The target was the exodeoxyribonuclease 7 small subunit from Clostridium bornimense.

Target sequence: MKDFEKKSVALEQIVKNLEDENLTLDKAMKEYEKGVFLAKELMDMLDTAESKINVLTSQGEKKFIDEEEEL

Starting nanobody, numbered sequentially along the chain: QVQLVESGGGVVQPGRSLRLSCAASGSIDGIIIMGWYRQAPGKQRELVASIGSYSGITNYADSVKGRFTISRDNSKNTMYLQMNSLKPEDTAVYYCYALKELSDSGRYDDFDDYWGQGTQVTVSS

Predicted starting complex, target first:
């Protein structure tokens, strides 16, 4: 989870960079795709943390069993 | 390591077409962008076209819009640049490009650029 805060700060900076009026196509393209990737990683980290909490509880054990059945 | 291998360059007359190919191999998981840059003699390297791996969004330089089309075949990890209605000002070395995230990171912006060796496109009568 230490990377969550660092990636959140990086994503905020990417958004600020995309608001620059002098942004070149090259920079805009790279910043946008980096932002999409970071946003997905942040969402995956939250989903993983939620799954670990659910496994540690009776409801989590039930949810864990349901996820196995989807396979 | 990502390896990028270009093909399809050559010498053609104005108004003709070429199709460039770029095959990606090696550690290709985590590539977030593929694209084409070009560099004419005495000029800076410029973005020609790109495609986002997650977004599917394509981008084109104004000078090539309507004439060039970028596409991917994900089953072959191959990217293409279809270049129609070629003009003498399209003469340049064309480079395949990839931007890859690094999966192990204590840093917030660990991305690496990868470049092909370039293929010459010459448009001349």
């Amino acid at each position: 989870m230490k990377d969550f805060e660092k990636k959140s700060v990086a994503l905020e900076q990417i958004v600020k960079n995309l608001e620059d009026e002098n942004l070149t196509l090259d920079k805009a393209m790279k910043e946008y795709e980096k932002g999409v990737f970071l946003a997905k990683e942040l969402m995956d980290m939250l989903d993983t943390a939620e799954s670990k909490i659910n496994v540690l509880t009776s409801q989590g054990e039930k949810k864990f069993i349901d996820e196995e059945e989807e396979l | 390591q990502v390896q990028l291998v270009e093909s399809g360059g050559g010498v053609v007359q104005p108004g003709r077409s070429l199709r460039l190919s770029c095959a990606a191999s090696g550690s290709i998981d985590g590539i977030i962008i593929m694209g084409w840059y070009r560099q004419a003699p005495g000029k800076q390297r410029e973005l020609v076209a790109s495609i986002g791996s997650y977004s599917g969004i394509t981008n084109y330089a104004d000078s090539v819009k309507g004439r060039f089309t970028i596409s991917r075949d994900n089953s072959k990890n191959t990217m293409y640049l279809q270049m129609n209605s070629l003009k003498p000002e399209d003469t340049a070395v064309y480079y395949c490009y990839a931007l890859k995230e690094l999966s192990d990171s204590g840093r917030y912006d660990d991305f690496d650029d990868y470049w092909g060796q370039g293929t010459q496109v010459t448009v001349s009568s």

Every structure, and every verdict on whether a change helped, hurt or preserved binding, was computed rather than measured.

The first trial made I32Y/Y108T, which on this prediction left binding about the same. The binder's Ile32, in CDR1, had rested against target Lys34 and Phe37. The larger tyrosine instead met target Gln13, Ile14 and Glu31, hydrogen bonding to Asn17 and Glu31. In CDR3, Thr108 only grazed target Phe37, whereas Tyr108 had lain against Ala10. The binder had adopted a different pose for no gain, and the starting design remained the parent.

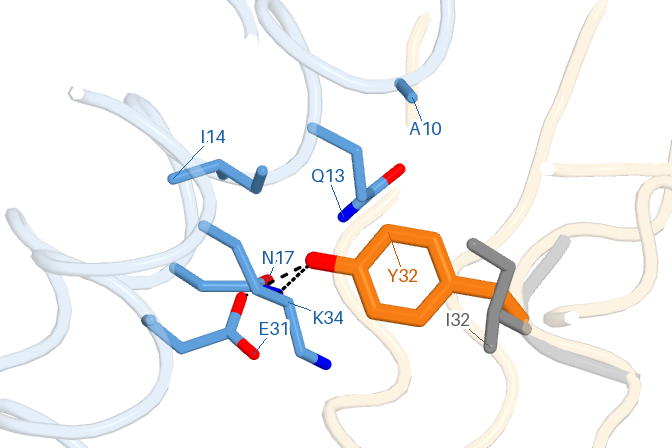
I32Y near target Gln13, Ile14, Asn17 and Glu31, with the old binder laid onto the new pose (old side chain gray, new one orange, target residues blue). Here and below, any dashes link polar atoms that lie close in one sampled model; the description keeps to bonds found in a majority of the models.

With S50T/G106S/Y108W, the binder was predicted to hold the target less firmly. In the parent, Ser50 of CDR2 touched target Met29, the backbone of Gly106 in CDR3 hydrogen bonded to target Lys6, and Tyr108 met target Ala10. The variant could not be placed reliably. All three changes added bulk, so crowding was plausible, but none could be singled out.

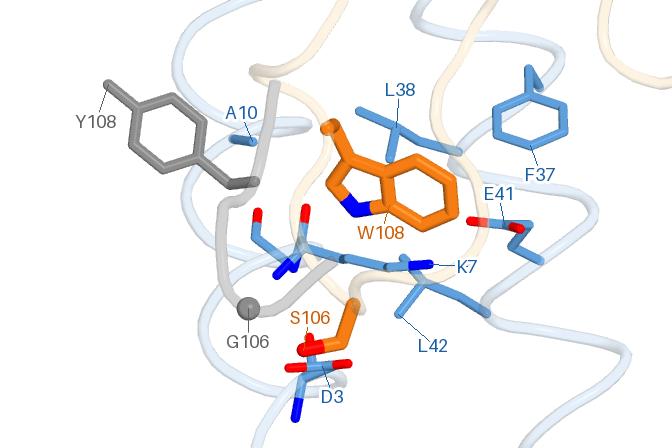
Y108W and G106S on the parent's pose, near target Asp3, Lys7, Ala10 and Phe37.

What was modeled next was S50I/Y54F/Y108F, and it appeared to impair binding. The binder's Tyr54, in CDR2, had lain across target Val36, Phe37 and Lys40. Both tyrosines lost their hydroxyls, and a branched side chain again replaced the serine beside target Met29. No dependable pose emerged to show which mattered.

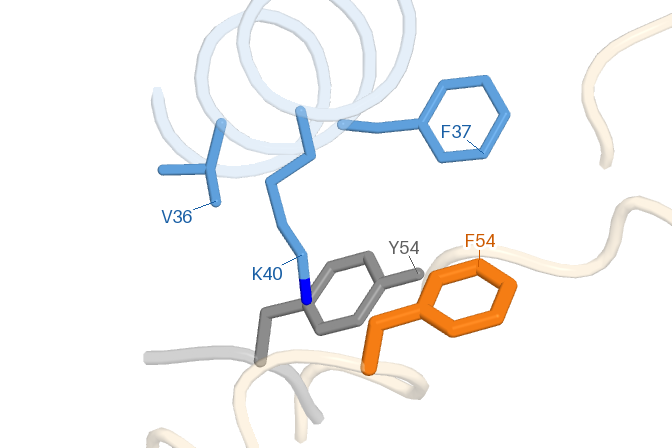
Y54F beside target Val36, Phe37 and Lys40.

The next trial looked at S50N/Y108K/F111R, and the predicted call was reduced binding. The binder's Phe111, in CDR3, had sat against target Lys34 and Phe37. The variant's placement was uncertain, but it gave up two aromatic rings and brought two positive charges toward a lysine-rich surface, which may have cost packing and added repulsion.

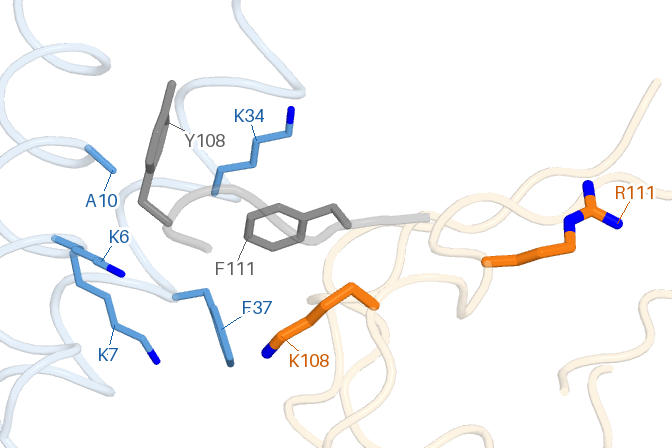
Y108K and F111R on the parent's pose, with target Lys6, Lys7, Ala10, Lys34 and Phe37.

For G52L/Y54F/Y108W, the prediction was that binding would be little different. In CDR2, Gly52 had only brushed target Glu33, whereas leucine pressed against Glu33 and Phe37. The pose changed, perhaps to make room for it. The binder's Phe54 now lay against target Asp26, Met29, Lys30 and Glu33, with a backbone hydrogen bond to Glu33, while its Trp108 found no lasting partner. One set of contacts had been traded for another, and the parent was kept.

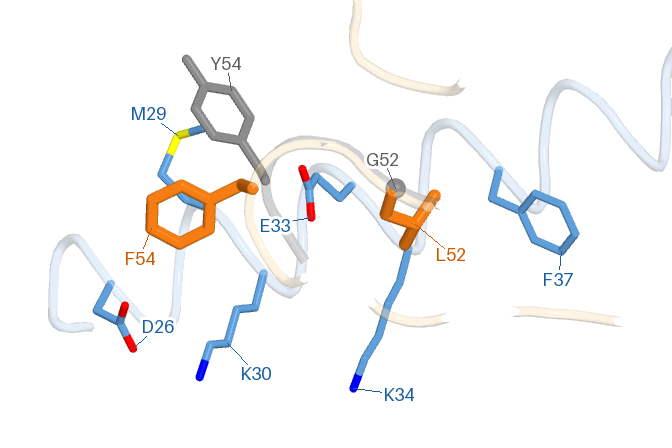
Y54F and G52L near target Asp26, Met29, Lys30, Glu33 and Phe37, with the old binder laid onto the new pose.

With G52S/N59Y, the modeled binder held the target less firmly. Both changes enlarged CDR2 residues, Gly52 beside target Glu33 and Asn59 against target Leu25. Space may have been short in the parent's arrangement, but the variant gave no trustworthy structure to confirm that.

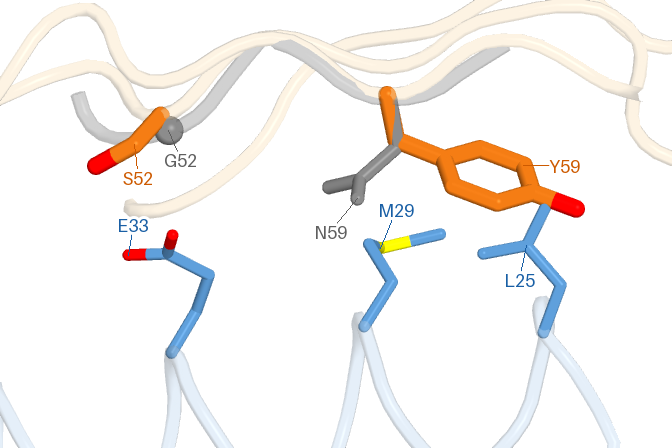
N59Y and G52S on the parent's pose, with target Leu25, Met29 and Glu33.

The pair modeled in the following trial, Y54W/N59H, appeared to leave binding essentially unaffected. The binder's Trp54 kept the tyrosine's contacts with target Phe37 and Lys40 but lost Val36, and its His59 met target Met29 in place of Leu25. The larger ring reached no new partner, and neither change was carried forward.

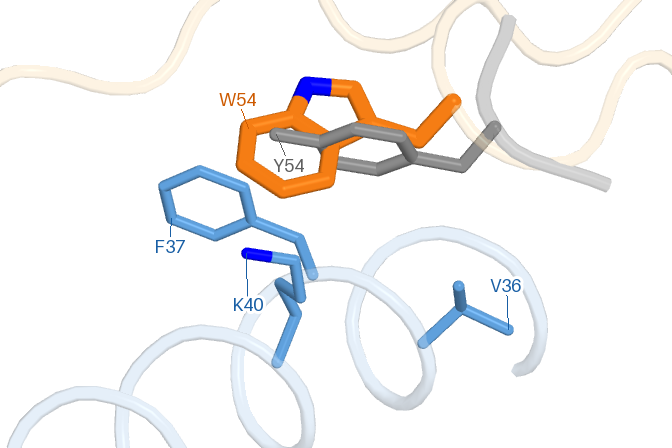
Y54W beside target Val36, Phe37 and Lys40.

Next came Y97F/S105V, and the predicted call was weaker binding. In CDR3, Tyr97 had leaned on target Lys30, while Ser105 had scarcely reached target Asp3. Each change removed a hydroxyl near a charged residue, a possible cost, although the new contacts could not be established.

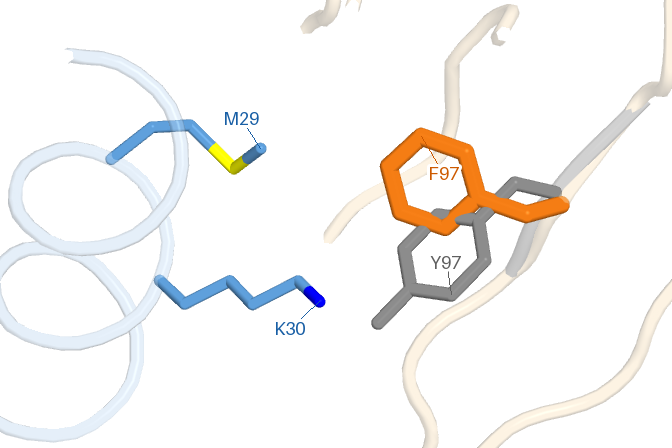
Y97F on the parent's pose, with target Met29 and Lys30.

I32A/S103A/D109G, on this prediction, made binding weaker. The binder's Ile32 had covered target Lys34 and Phe37, whereas Ser103 and Asp109 in CDR3 had no consistent partners. The variant settled into no clear pose. Lost packing or a looser loop could have contributed, but the trial did not separate them.

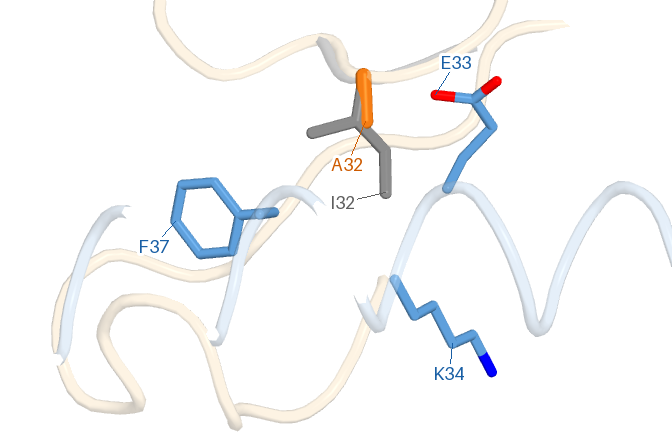
I32A on the parent's pose, with target Glu33, Lys34 and Phe37.

With Y54W/L99E/F111W, the binder was expected to grip the target less firmly. Its Leu99 and Phe111, both in CDR3, had rested on target Lys34, and the variant's position was unresolved. Since Y54W had been tolerated alongside N59H, suspicion fell on the other two changes. A lysine offers a hydrocarbon stem as well as a charge, so glutamate need not suit it better than leucine does.

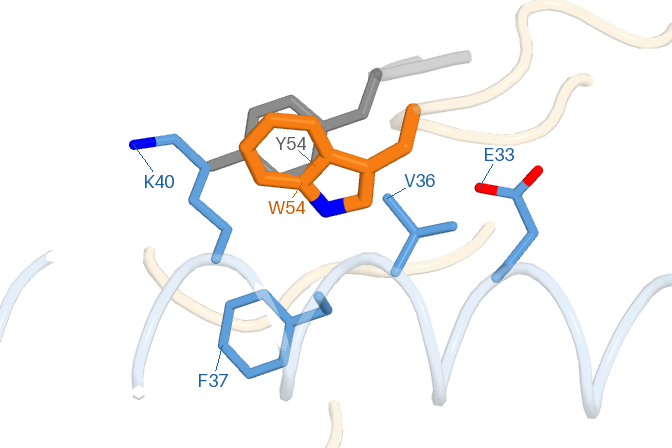
Y54W with target Glu33, Val36, Phe37 and Lys40.

What was modeled in this case was S50A/Y108V, and it appeared to enhance binding greatly. The binder's Ala50 kept the contact with target Met29, and its Val108 lay against target Lys6 and Lys7, where the tyrosine had met Ala10. A small nonpolar residue plausibly suited the methionine, consistent with the losses in variants carrying threonine, isoleucine or asparagine there, and valine may have fitted the lysine stems. Neither change was tested alone, and both passed into the new parent.

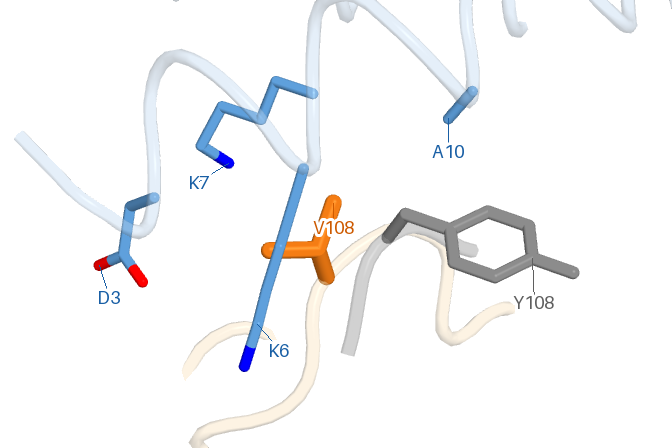
Y108V among target Asp3, Lys6, Lys7 and Ala10.

The next trial examined G52S/Y97S/F111A, and the predicted call was sharply reduced binding. It removed the binder's rings from target Lys30, Lys34 and Phe37 and added a side chain beside target Glu33. No reliable pose remained. Losing so much packing surface was a likely cause, though G52S had also appeared in an earlier losing variant.

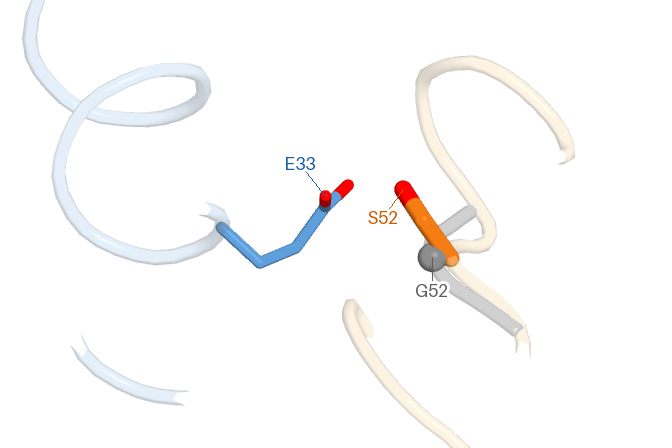
G52S on the parent's pose, beside target Glu33.

For I32A/Y54V/D109G, the prediction was stronger binding. The binder's Ile32 had touched target Glu33, Lys34 and Phe37, and alanine kept only Phe37. Its Val54 lost the backbone hydrogen bond that Tyr54 made to target Glu33 in this parent, but added Val36 to Phe37 and Lys40. Its Gly109, like the aspartate, only skimmed the target.

Elsewhere, binder Phe111 gained target Leu38, and binder Asp113 formed a salt bridge with target Lys30. Binder Ile33 let go of target Met29, as binder Leu47 and Asn59 did of target Leu25, which suggested that the interface had resettled. I32A and D109G had earlier lost alongside S103A, so their effect may have depended on the surrounding sequence. This variant became the parent.

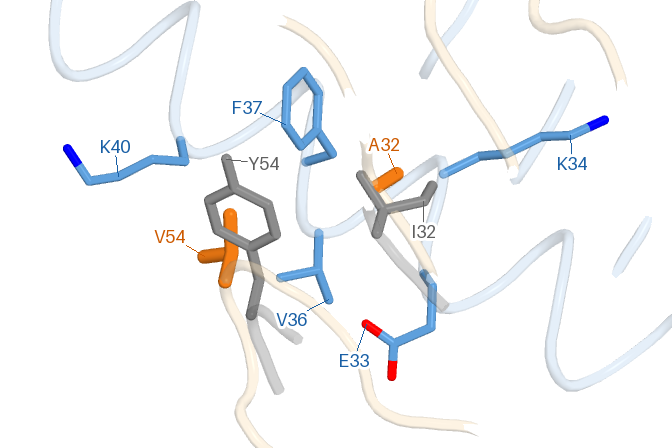
Y54V and I32A with target Glu33, Lys34, Val36, Phe37 and Lys40.

With G52Y/V54D/Y97D, the binder was predicted to hold the target far less firmly. Its Val54 had sat against target Val36, Phe37 and Lys40, and its Tyr97 against target Lys30. Aspartate is costly to bury and probably replaced that packing poorly despite the nearby lysines, while Tyr52 may have crowded target Glu33. No convincing pose was available to check either idea.

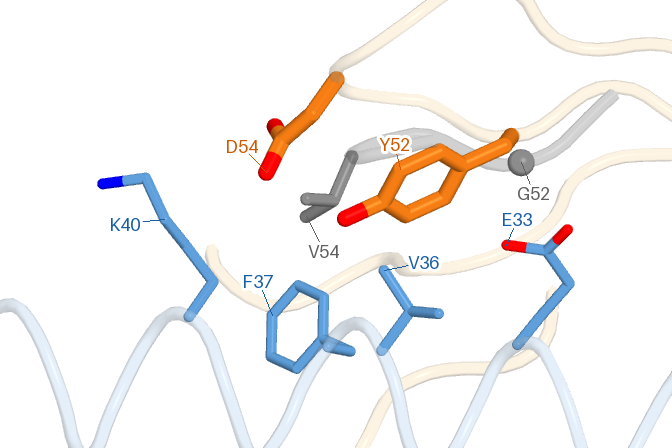
G52Y and V54D on the parent's pose, with target Glu33, Val36, Phe37 and Lys40.

When I57L/D113E was modeled, binding appeared largely unaffected. Leu57 in CDR2 lay against target Tyr32 as isoleucine had, and Glu113 in CDR3 preserved the salt bridge to target Lys30. Similar chemistry met the same partners, and the parent stayed as it was.

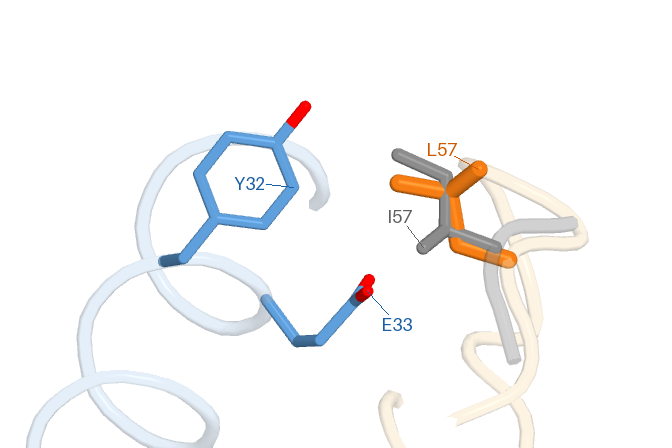
I57L beside target Tyr32 and Glu33.

Then came K100V/L102V/D113E, and the predicted call was enhanced binding. The binder's Glu113 again kept the salt bridge to target Lys30, and CDR3 positions 100 and 102 had no persistent target contact before or after, so the contacts did not explain the gain. As D113E had brought no benefit alongside I57L, the valines may have helped by shaping the loop. All three changes were kept.

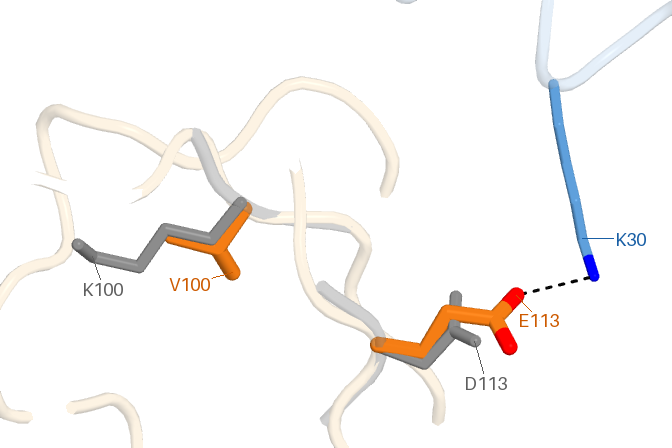
D113E and K100V, with target Lys30.

The best design therefore carried I32A/S50A/Y54V/K100V/L102V/Y108V/D109G/D113E. It was predicted to bind far better than the starting design, through a confidently modeled interface.

Final sequence: QVQLVESGGGVVQPGRSLRLSCAASGSIDGIAIMGWYRQAPGKQRELVAAIGSVSGITNYADSVKGRFTISRDNSKNTMYLQMNSLKPEDTAVYYCYALVEVSDSGRVGDFDEYWGQGTQVTVSS

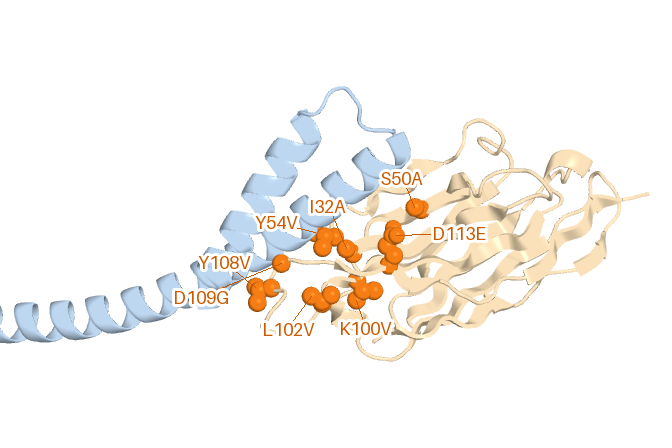
The whole final complex, with the target pale blue, the binder pale orange and the side chains that differ from the start as orange spheres.

Taken together, the predictions favored compact nonpolar side chains at several points along the target's helices. The binder placed Ala50 on target Met29, Val54 on target Val36, Phe37 and Lys40, Ala32 on target Phe37, and Val108 on target Asp3, Lys6 and Lys7. These arrived in groups, so their individual worth remained uncertain. Larger binder residues supplied further packing: Phe111 against target Lys34, Phe37 and Leu38, Leu99 against Lys34, Tyr97 and Ile33 against Lys30, Leu47 against Met29, and Ile57, where leucine was also tolerated, against Tyr32.

The favored polar contacts were hydrogen bonds from framework Tyr37 to target Asp26 and Lys30 and from binder Ser55 to target Glu33. Salt bridges joined either acidic residue at binder position 113 to target Lys30, and binder Glu101 to target Lys7, although Glu101 also sat near the like charge of target Glu41.

The predictions disfavored combinations that enlarged binder position 50, replaced Tyr97 or Phe111, or put an acid at position 54 or 99. Glycine was the safest choice at binder position 52, since every variant that replaced it either lost predicted binding or changed pose without a gain.